# Designing a minibinder against a GIY-YIG domain-containing protein

The target is a GIY-YIG domain-containing protein.

Target sequence: MNAAQAFRGKALAALTNQIGVYALCDLDGNPIYVGQSVDGIRTRVRRHLTSARSDVIANRQIDVWEIAFVWAWPVATKAEVEPLERAIFAHYDAELPLMNGKAMVADAPLFDWPEKQVVQVIDEEERQSRLTPSNRLPRQIKQYDLLVDYILNVKEAPHLKRSLDAHFKRMVRYHQRFL

Starting binder sequence: MEEALKVIDALLEVLKDSDTDDAKDAREDFSEMKEKLLKVRAGETVKAEILNEFGEIEEVEVNAEQGDAVDLVASDIGFNYEDLIEYLEEKLAQ

In silico complex, binder last:
């Protein structure tokens, strides 16, 4: 286990394992994936960031080393999870499309969000290194290429094409800042 | 090895009646881990799929001679041995 994986493992131990909603956030701190767990947020997030069996990794939807922060909104009951997930997804997806394959219907009523936990899952020195254009641009291009290849050769699906479009828009936005 | 197999059996028992997606995923992961560890104990070499430092899936060979087989097989599903114990303790406290 390399140093970056070891740091991530220690950081994830501090993440709540209550049920609720979570966001995987990029190197800039912007959410790029919103999900939920009715068994435990830490358990679900660990799977997404570390397991080859995670669907977001197996489908090439997310570069796990673009993820620098995890946000968690724990709730008390299972009935609160889906309405909160839909509200949080709709809020952030409107700003910049999330990499979730499937859009959620944004019809949740007015809803007070629980207090957010923030956990940094990449060491700060490493995060600063990955933010440099020479490191970040090639990784963005590589992840886009991997998803294109997967769609063309393994599994063509509308939700993966949505993820691909989200990747493209994020690359364009970063490219414009780089120039 | 023997201790890890007992922990996995306890995890499968705690999760046996849950119908959530997370519990179904966990049961599949732990069942596969058990099968691989039984083969390694029998002297076989198994393959594990791990994430490398670039986020790519790599296959590695695991046998009793190549380090701690338990941690290598557990890393296949994103755990180490201490993570398995912690997960079991949390489920038993519920």
């Amino acid at each position: 286990m390399n140093a970056a994986q070891a740091f991530r493992g220690k950081a994830l131990a501090a993440l709540t394992n209550q049920i609720g909603v979570y966001a995987l956030c990029d190197l800039d701190g912007n959410p790029i994936y919103v999900g939920q767990s009715v068994d435990g947020i830490r358990t679900r997030v660990r799977r997404h960031l570390t397991s080859a069996r995670s669907d977001v990794i197996a489908n090439r939807q997310i570069d796990v080393w673009e993820i620098a922060f995890v946000w968690a909104w724990p709730v008390a009951t299972k009935a609160e999870v889906e309405p909160l997930e839909r509200a949080i997804f709709a809020h952030y997806d409107a700003e910049l499309p999330l990499m979730n394959g499937k859009a959620m219907v944004a019809d949740a009523p007015l809803f007070d969000w629980p207090e957010k936990q923030v956990v940094q899952v990449i060491d700060e020195e490493e995060r600063q290194s990955r933010l440099t254009p020479s490191n970040r641009l090639p990784r963005q291009i590589k992840q886009y290429d991997l998803l294109v290849d997967y769609i063309l050769n393994v599994k063509e699906a509308p939700h993966l094409k949505r993820s691909l479009d989200a990747h493209f828009k994020r690359m364009v936005r970063y490219h414009q800042r780089f120039l | 090895m023997e201790e890890a197999l007992k922990v996995i059996d306890a995890l499968l028992e705690v999760l046996k009646d849950s119908d959530t997606d997370d519990a179904k995923d966990a049961r599949e992961d732990f069942s596969e881990m058990k099968e691989k560890l039984l083969k390694v104990r029998a002297g076989e070499t198994v393959k594990a799929e791990i994430l490398n430092e670039f986020g790519e899936i790599e296959e590695v060979e695991v046998n009793a001679e190549q380090g701690d087989a338990v941690d290598l097989v557990a890393s296949d599903i994103g755990f180490n041995y201490e993570d398995l114990i912690e997960y079991l303790e949390e489920k038993l406290a519920q």

All structures and binding outcomes here come from computed models of the complex, not from measurements.

## Helix 2 and the loop at position 79

Binder Asp29, in helix 2, forms a salt bridge with target Arg47. What does replacing Asp29 with Ile do?

The design ranks worse than the starting binder, which remains the incumbent, the best design so far. The model cannot place the new binder reliably, so its contacts are unknown. Losing a negative charge opposite an arginine is a plausible cause.

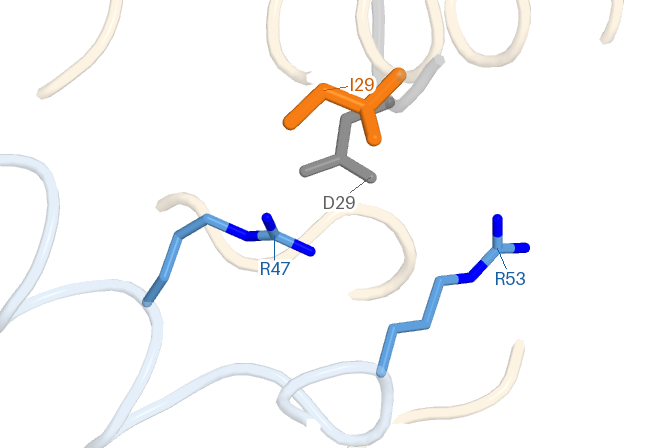
Asp29 to Ile, with the old side chain in gray, the new one in orange, and target Arg47 and Arg53 in blue. Throughout, dashed lines are the polar contacts of just the one model drawn; the description keeps to bonds found in a majority of the models.

On the same helix, Asp25 pairs with target Arg44 and Arg47 and lies against the latter. How does Asp25 to Glu compare?

It ranks about level with the incumbent, and Asp25 stays. Glutamate makes the same contacts, which suggests that these flexible arginines can accommodate an acid one carbon longer.

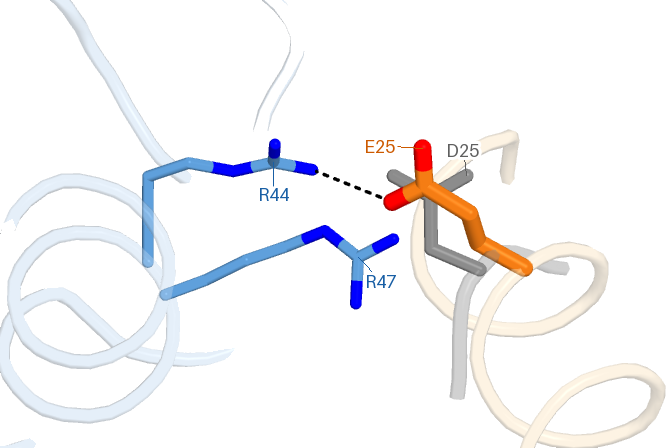
Asp25 to Glu, beside target Arg44 and Arg47.

Phe79, in a binder loop, rests against target Arg46. What follows when Phe79 to Tyr adds a hydroxyl to the ring?

The replacement is predicted to diminish binding and is dropped. No dependable model of the complex emerges. The hydroxyl may be hard to accommodate, but there are no contacts to confirm that.

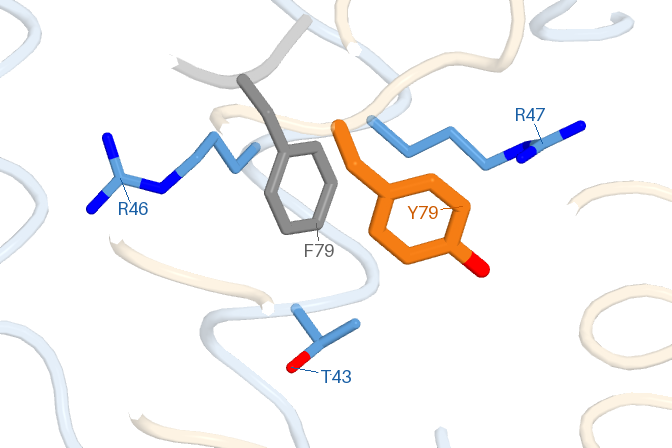
Phe79 to Tyr, with target Thr43, Arg46 and Arg47.

Ala26, in binder helix 2, makes no consistent contact with the target. Where does Ala26 to Tyr rank?

It ranks higher and becomes the incumbent, so Tyr26 is carried forward. The ring lies against target Thr43. Elsewhere, binder Asp29 and Asp76 gain contacts with target Arg53, while binder Thr20 lets go of target Asp39. The large side chain probably reaches a surface that alanine cannot.

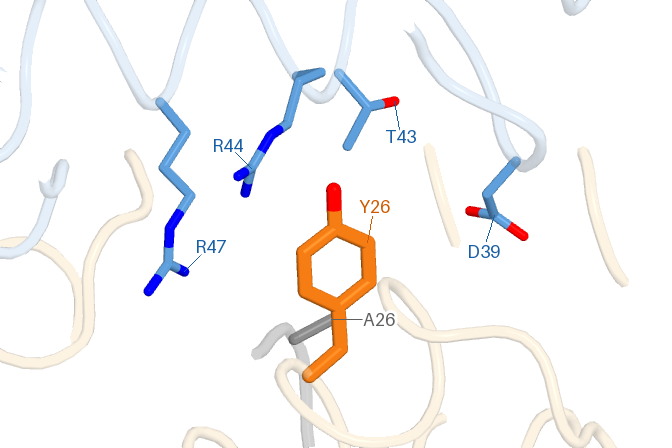
Ala26 to Tyr, among target Asp39, Thr43, Arg44 and Arg47.

## The strands and helix 3

Leu51, in binder strand 1, nestles against target Thr50, Ser51, Ile57 and Val64. What is the effect of Leu51 to Glu?

This design scores below the incumbent. Glutamate forms a hydrogen bond with target Trp65 but gives up the leucine's packing. A charged group is costly to remove from water, so it likely suits this partly hydrophobic patch poorly.

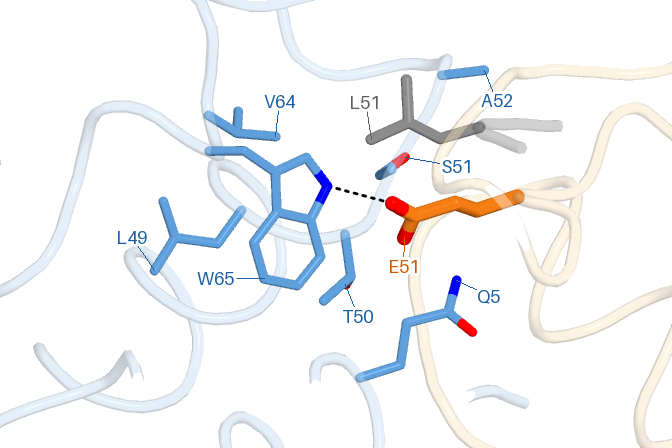
Leu51 to Glu, with target residues including Thr50, Ser51, Val64 and Trp65.

In binder helix 3, Asp76 meets target Arg53 through a salt bridge and a backbone hydrogen bond. How does Asp76 to Glu fare?

The predicted gain is large, and Glu76 joins the incumbent. The salt bridge persists, and the residue's backbone now hydrogen-bonds to the backbone of target Ala52. Since the charge is unchanged, the extra length probably lets the acid engage Arg53 while the main chains settle into a better fit.

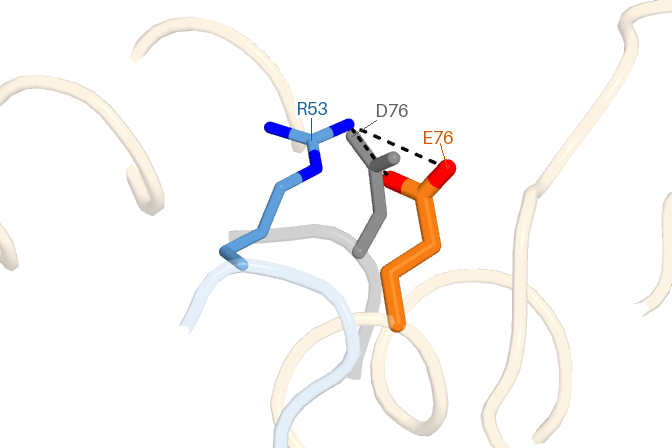
Asp76 to Glu, opposite target Arg53.

Gly55, in binder strand 2, only grazes target Val64 and Trp65. What comes of Gly55 to Tyr?

The replacement is predicted to boost binding and is kept in the new incumbent. Tyrosine presses against target Val64, Trp65 and Arg130 and forms a hydrogen bond with Arg130. The likely benefit is that one side chain both covers hydrophobic surface and finds a polar partner.

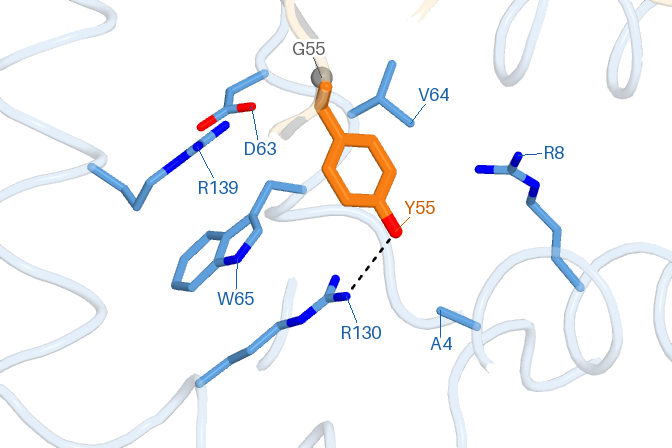
Gly55 to Tyr, with target residues including Val64, Trp65 and Arg130.

## Around target Thr43 and Arg53

Binder Tyr26 now lies against target Thr43 and Arg47 and hydrogen-bonds to the backbone of target Arg44. How does Tyr26 to Leu compare?

It ranks lower, so tyrosine stays. Leucine only brushes Thr43, and its side chain cannot form the hydrogen bond. With alanine also ranking below tyrosine, this position appears to favor the reach of a ring and perhaps its polar tip.

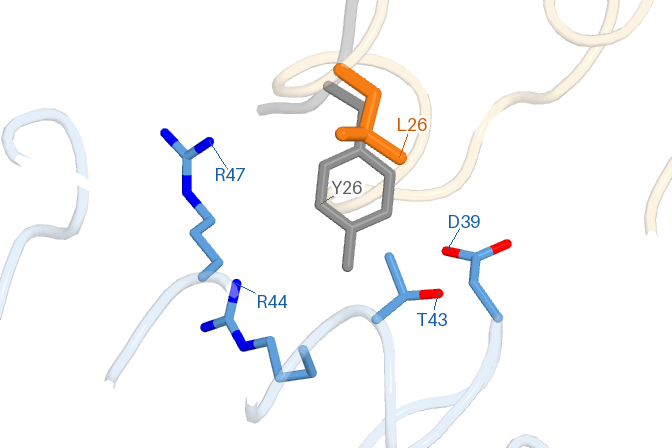
Tyr26 to Leu, near target Asp39, Thr43, Arg44 and Arg47.

Farther along binder helix 2, Glu32 forms a salt bridge with target Arg53. Does Glu32 to Ile change the ranking?

The ranking hardly moves, and the incumbent stands. Isoleucine makes scant contact with Arg53, but binder Glu28 and Asp29 now pair with that arginine. These neighboring acids may compensate for the one removed.

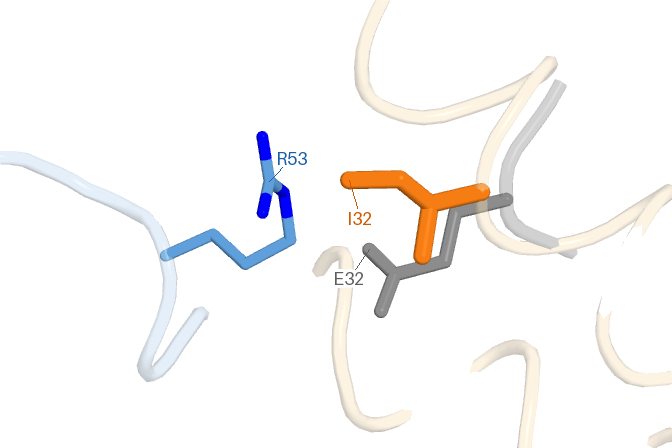
Glu32 to Ile, beside target Arg53.

Tyr87, in binder helix 4, hydrogen-bonds to target Asp39 and leans on target Thr43. What happens with Tyr87 to Glu?

The result is a predicted loss. Glutamate finds no lasting partner, and the binder shifts on the target. It lacks the ring and the hydrogen-bond donor, and its charge may be unwelcome near Asp39.

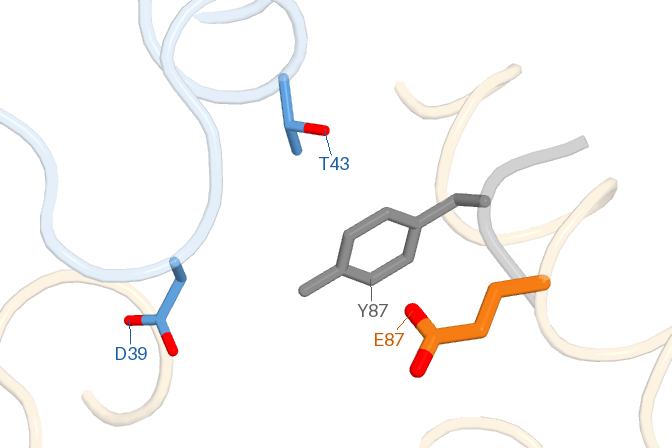
Tyr87 to Glu, with target Asp39 and Thr43.

In the incumbent, loop residue Phe79 makes only glancing contact with target Thr43. Where does Phe79 to Ser land?

It scores about the same and is not adopted. Serine lightly touches target Arg46, and the binder's placement changes. The ring seems dispensable in this background, so the earlier loss with tyrosine does not show that phenylalanine is required.

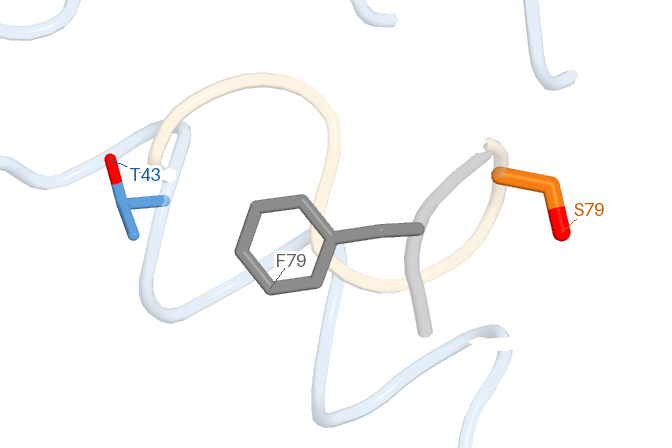
Phe79 to Ser, near target Thr43.

Glu49, in binder strand 1, forms a salt bridge with target Arg53. What does Glu49 to Val bring?

Predicted binding is essentially unchanged, and Glu49 is retained. Valine just reaches target Ala52, while binder Asp29 picks up a salt bridge with Arg53. That arginine appears able to trade partners among the surrounding acids.

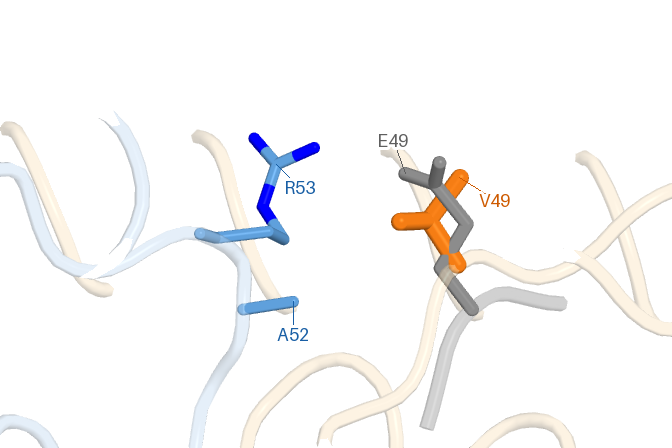
Glu49 to Val, with target Ala52 and Arg53.

## The target surface from Thr50 to Trp65

Binder Leu51 sits against target Thr50 and Ile57 in the incumbent. How does the design respond to Leu51 to Tyr?

It scores far below the incumbent. The ring settles on target Val64 and Trp65 instead, and binder Tyr55 loses its hydrogen bond to target Arg130. Tyrosine may be too bulky for the leucine's site and intrude on the surface Tyr55 uses. Together with the glutamate result, this suggests that both shape and nonpolar character matter.

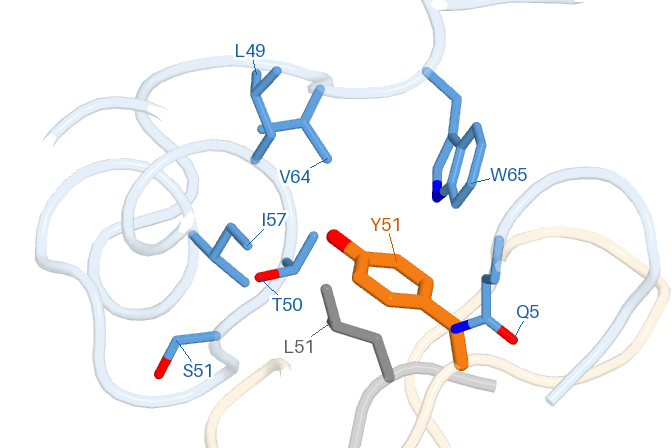
Leu51 to Tyr, with target residues including Thr50, Ile57, Val64 and Trp65.

Binder Tyr55 covers target Val64, Trp65 and Arg130 and hydrogen-bonds to the last of these. What is predicted for Tyr55 to Phe, which removes the hydroxyl?

The design ranks worse, and Tyr55 stays. Phenylalanine still meets Val64 and Trp65 and adds target Ala4 and Arg8, but it no longer engages Arg130. The hydroxyl probably contributes by tying the ring to that arginine.

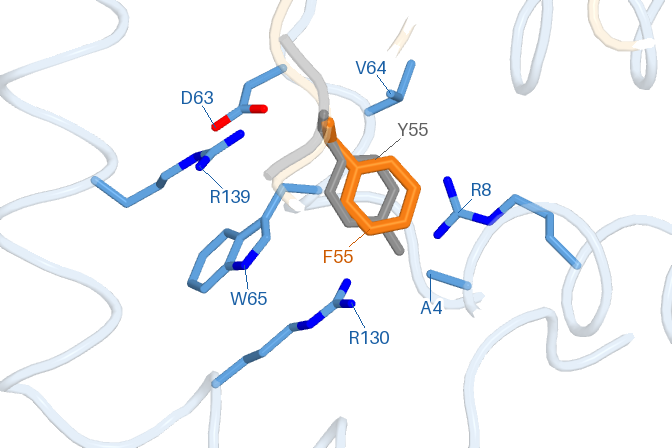
Tyr55 to Phe, with target residues including Ala4, Arg8, Val64, Trp65 and Arg130.

Binder Glu76 lies along target Arg53, pairs with its charge, and makes backbone hydrogen bonds with target Ser51 and Ala52. With Tyr55 in place, what does Glu76 to Asp do?

It is predicted to diminish binding sharply, so Glu76 remains. Aspartate keeps the salt bridge and makes a backbone hydrogen bond with Arg53, but the packing and the bonds to Ser51 and Ala52 disappear. The replacement and its reversal agree, pointing to side-chain length as the deciding feature.

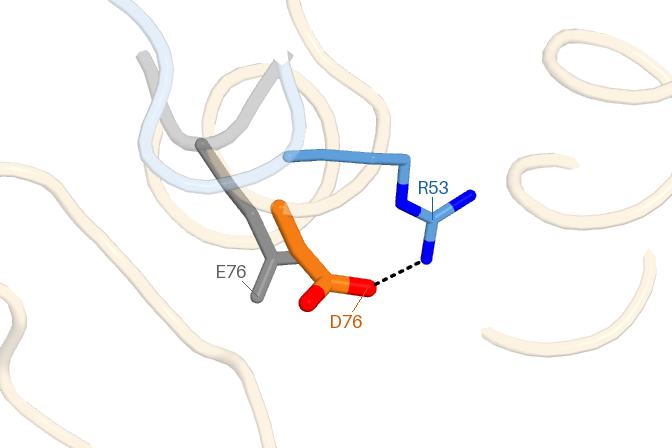
Glu76 to Asp, opposite target Arg53.

## Helix 2 and the C-terminus

Binder Asp25 bridges target Arg44 and Arg47 and rests against Arg47. How does Asp25 to Gln rank?

It ranks lower than the incumbent. Glutamine still touches Arg47 but forms no salt bridges, and binder Asp22 and Tyr26 lose hydrogen bonds to the target. Because the similarly sized glutamate is tolerated in the starting design, the missing charge is the likely cause.

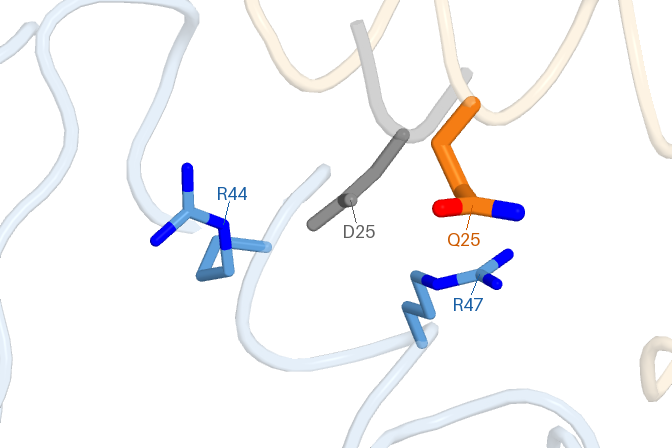
Asp25 to Gln, beside target Arg44 and Arg47.

Gln94, at the binder's C-terminus, has only marginal contact with target Asp39. What follows from Gln94 to Met?

There is no clear predicted gain or loss, and the incumbent is unchanged. Methionine makes no consistent contact, so this position probably lies too far toward the rim to contribute much.

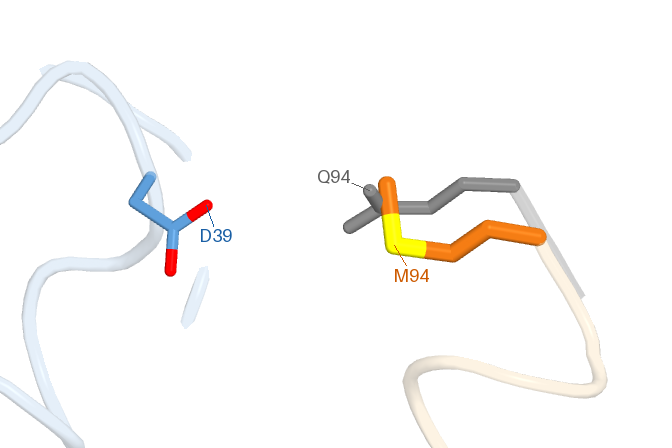
Gln94 to Met, near target Asp39.

Binder Asp29 still forms its salt bridge with target Arg47. What is the effect of Asp29 to Tyr?

The design ranks far worse and is set aside. Tyrosine hydrogen-bonds to Arg47 and lies against target Arg53, but the salt bridge is gone, as is the one between binder Asp25 and target Arg44. Since isoleucine also ranks worse here, the position seems to need its charge.

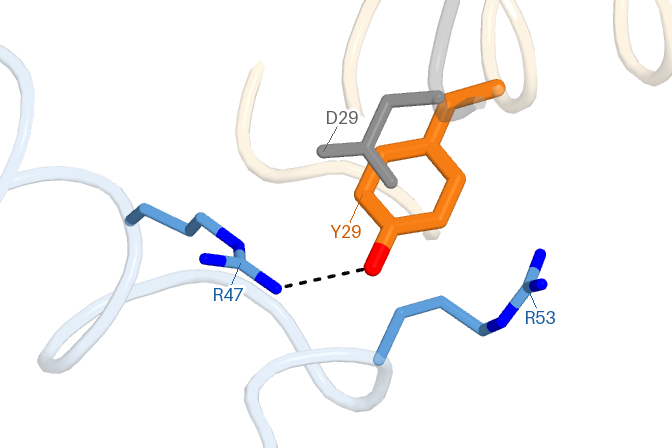
Asp29 to Tyr, with target Arg47 and Arg53.

## The whole interface

The best design of the series carries Ala26 to Tyr, Gly55 to Tyr and Asp76 to Glu. It ranks far better than the starting binder, and its interface is predicted with confidence.

Its sequence is: MEEALKVIDALLEVLKDSDTDDAKDYREDFSEMKEKLLKVRAGETVKAEILNEFYEIEEVEVNAEQGDAVDLVASEIGFNYEDLIEYLEEKLAQ

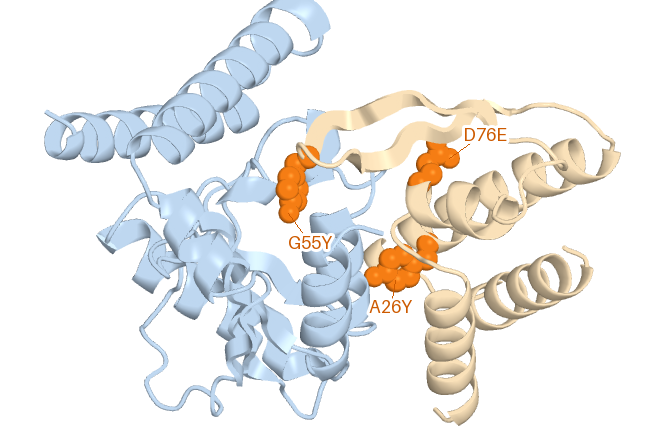
The final complex, with the target in pale blue, the binder in pale orange, and side chains that differ from the start as orange spheres.

The predictions favor an acidic binder face opposite the target's Arg44, Arg47 and Arg53. Binder position 25 takes Asp or Glu, position 29 prefers Asp to the uncharged residues tried, and position 76 strongly prefers Glu to Asp. Binder Asp22, Asp83, Glu86 and Glu90 also pair with target arginines in the model, though no replacement tests their importance.

Alongside these charges, the predictions favor tyrosines at binder positions 26, 55 and 87, each combining packing with a hydrogen bond. Tyr26 and Tyr87 rest on target Thr43, while Tyr55 covers target Val64 and Trp65 and bonds to target Arg130. Binder position 51 does best with leucine, a medium-sized nonpolar side chain, against target Thr50 and Ile57.

Binder positions 32, 49 and 94 each tolerate the replacement tried, and position 79 accepts serine. On these predictions, the changes to avoid are removing the charge at 25 or 29, shortening the acid at 76, putting a charge or a bulky ring at 51, giving up the tyrosines at 26, 55 or 87, and, at least in the starting background, placing tyrosine at 79.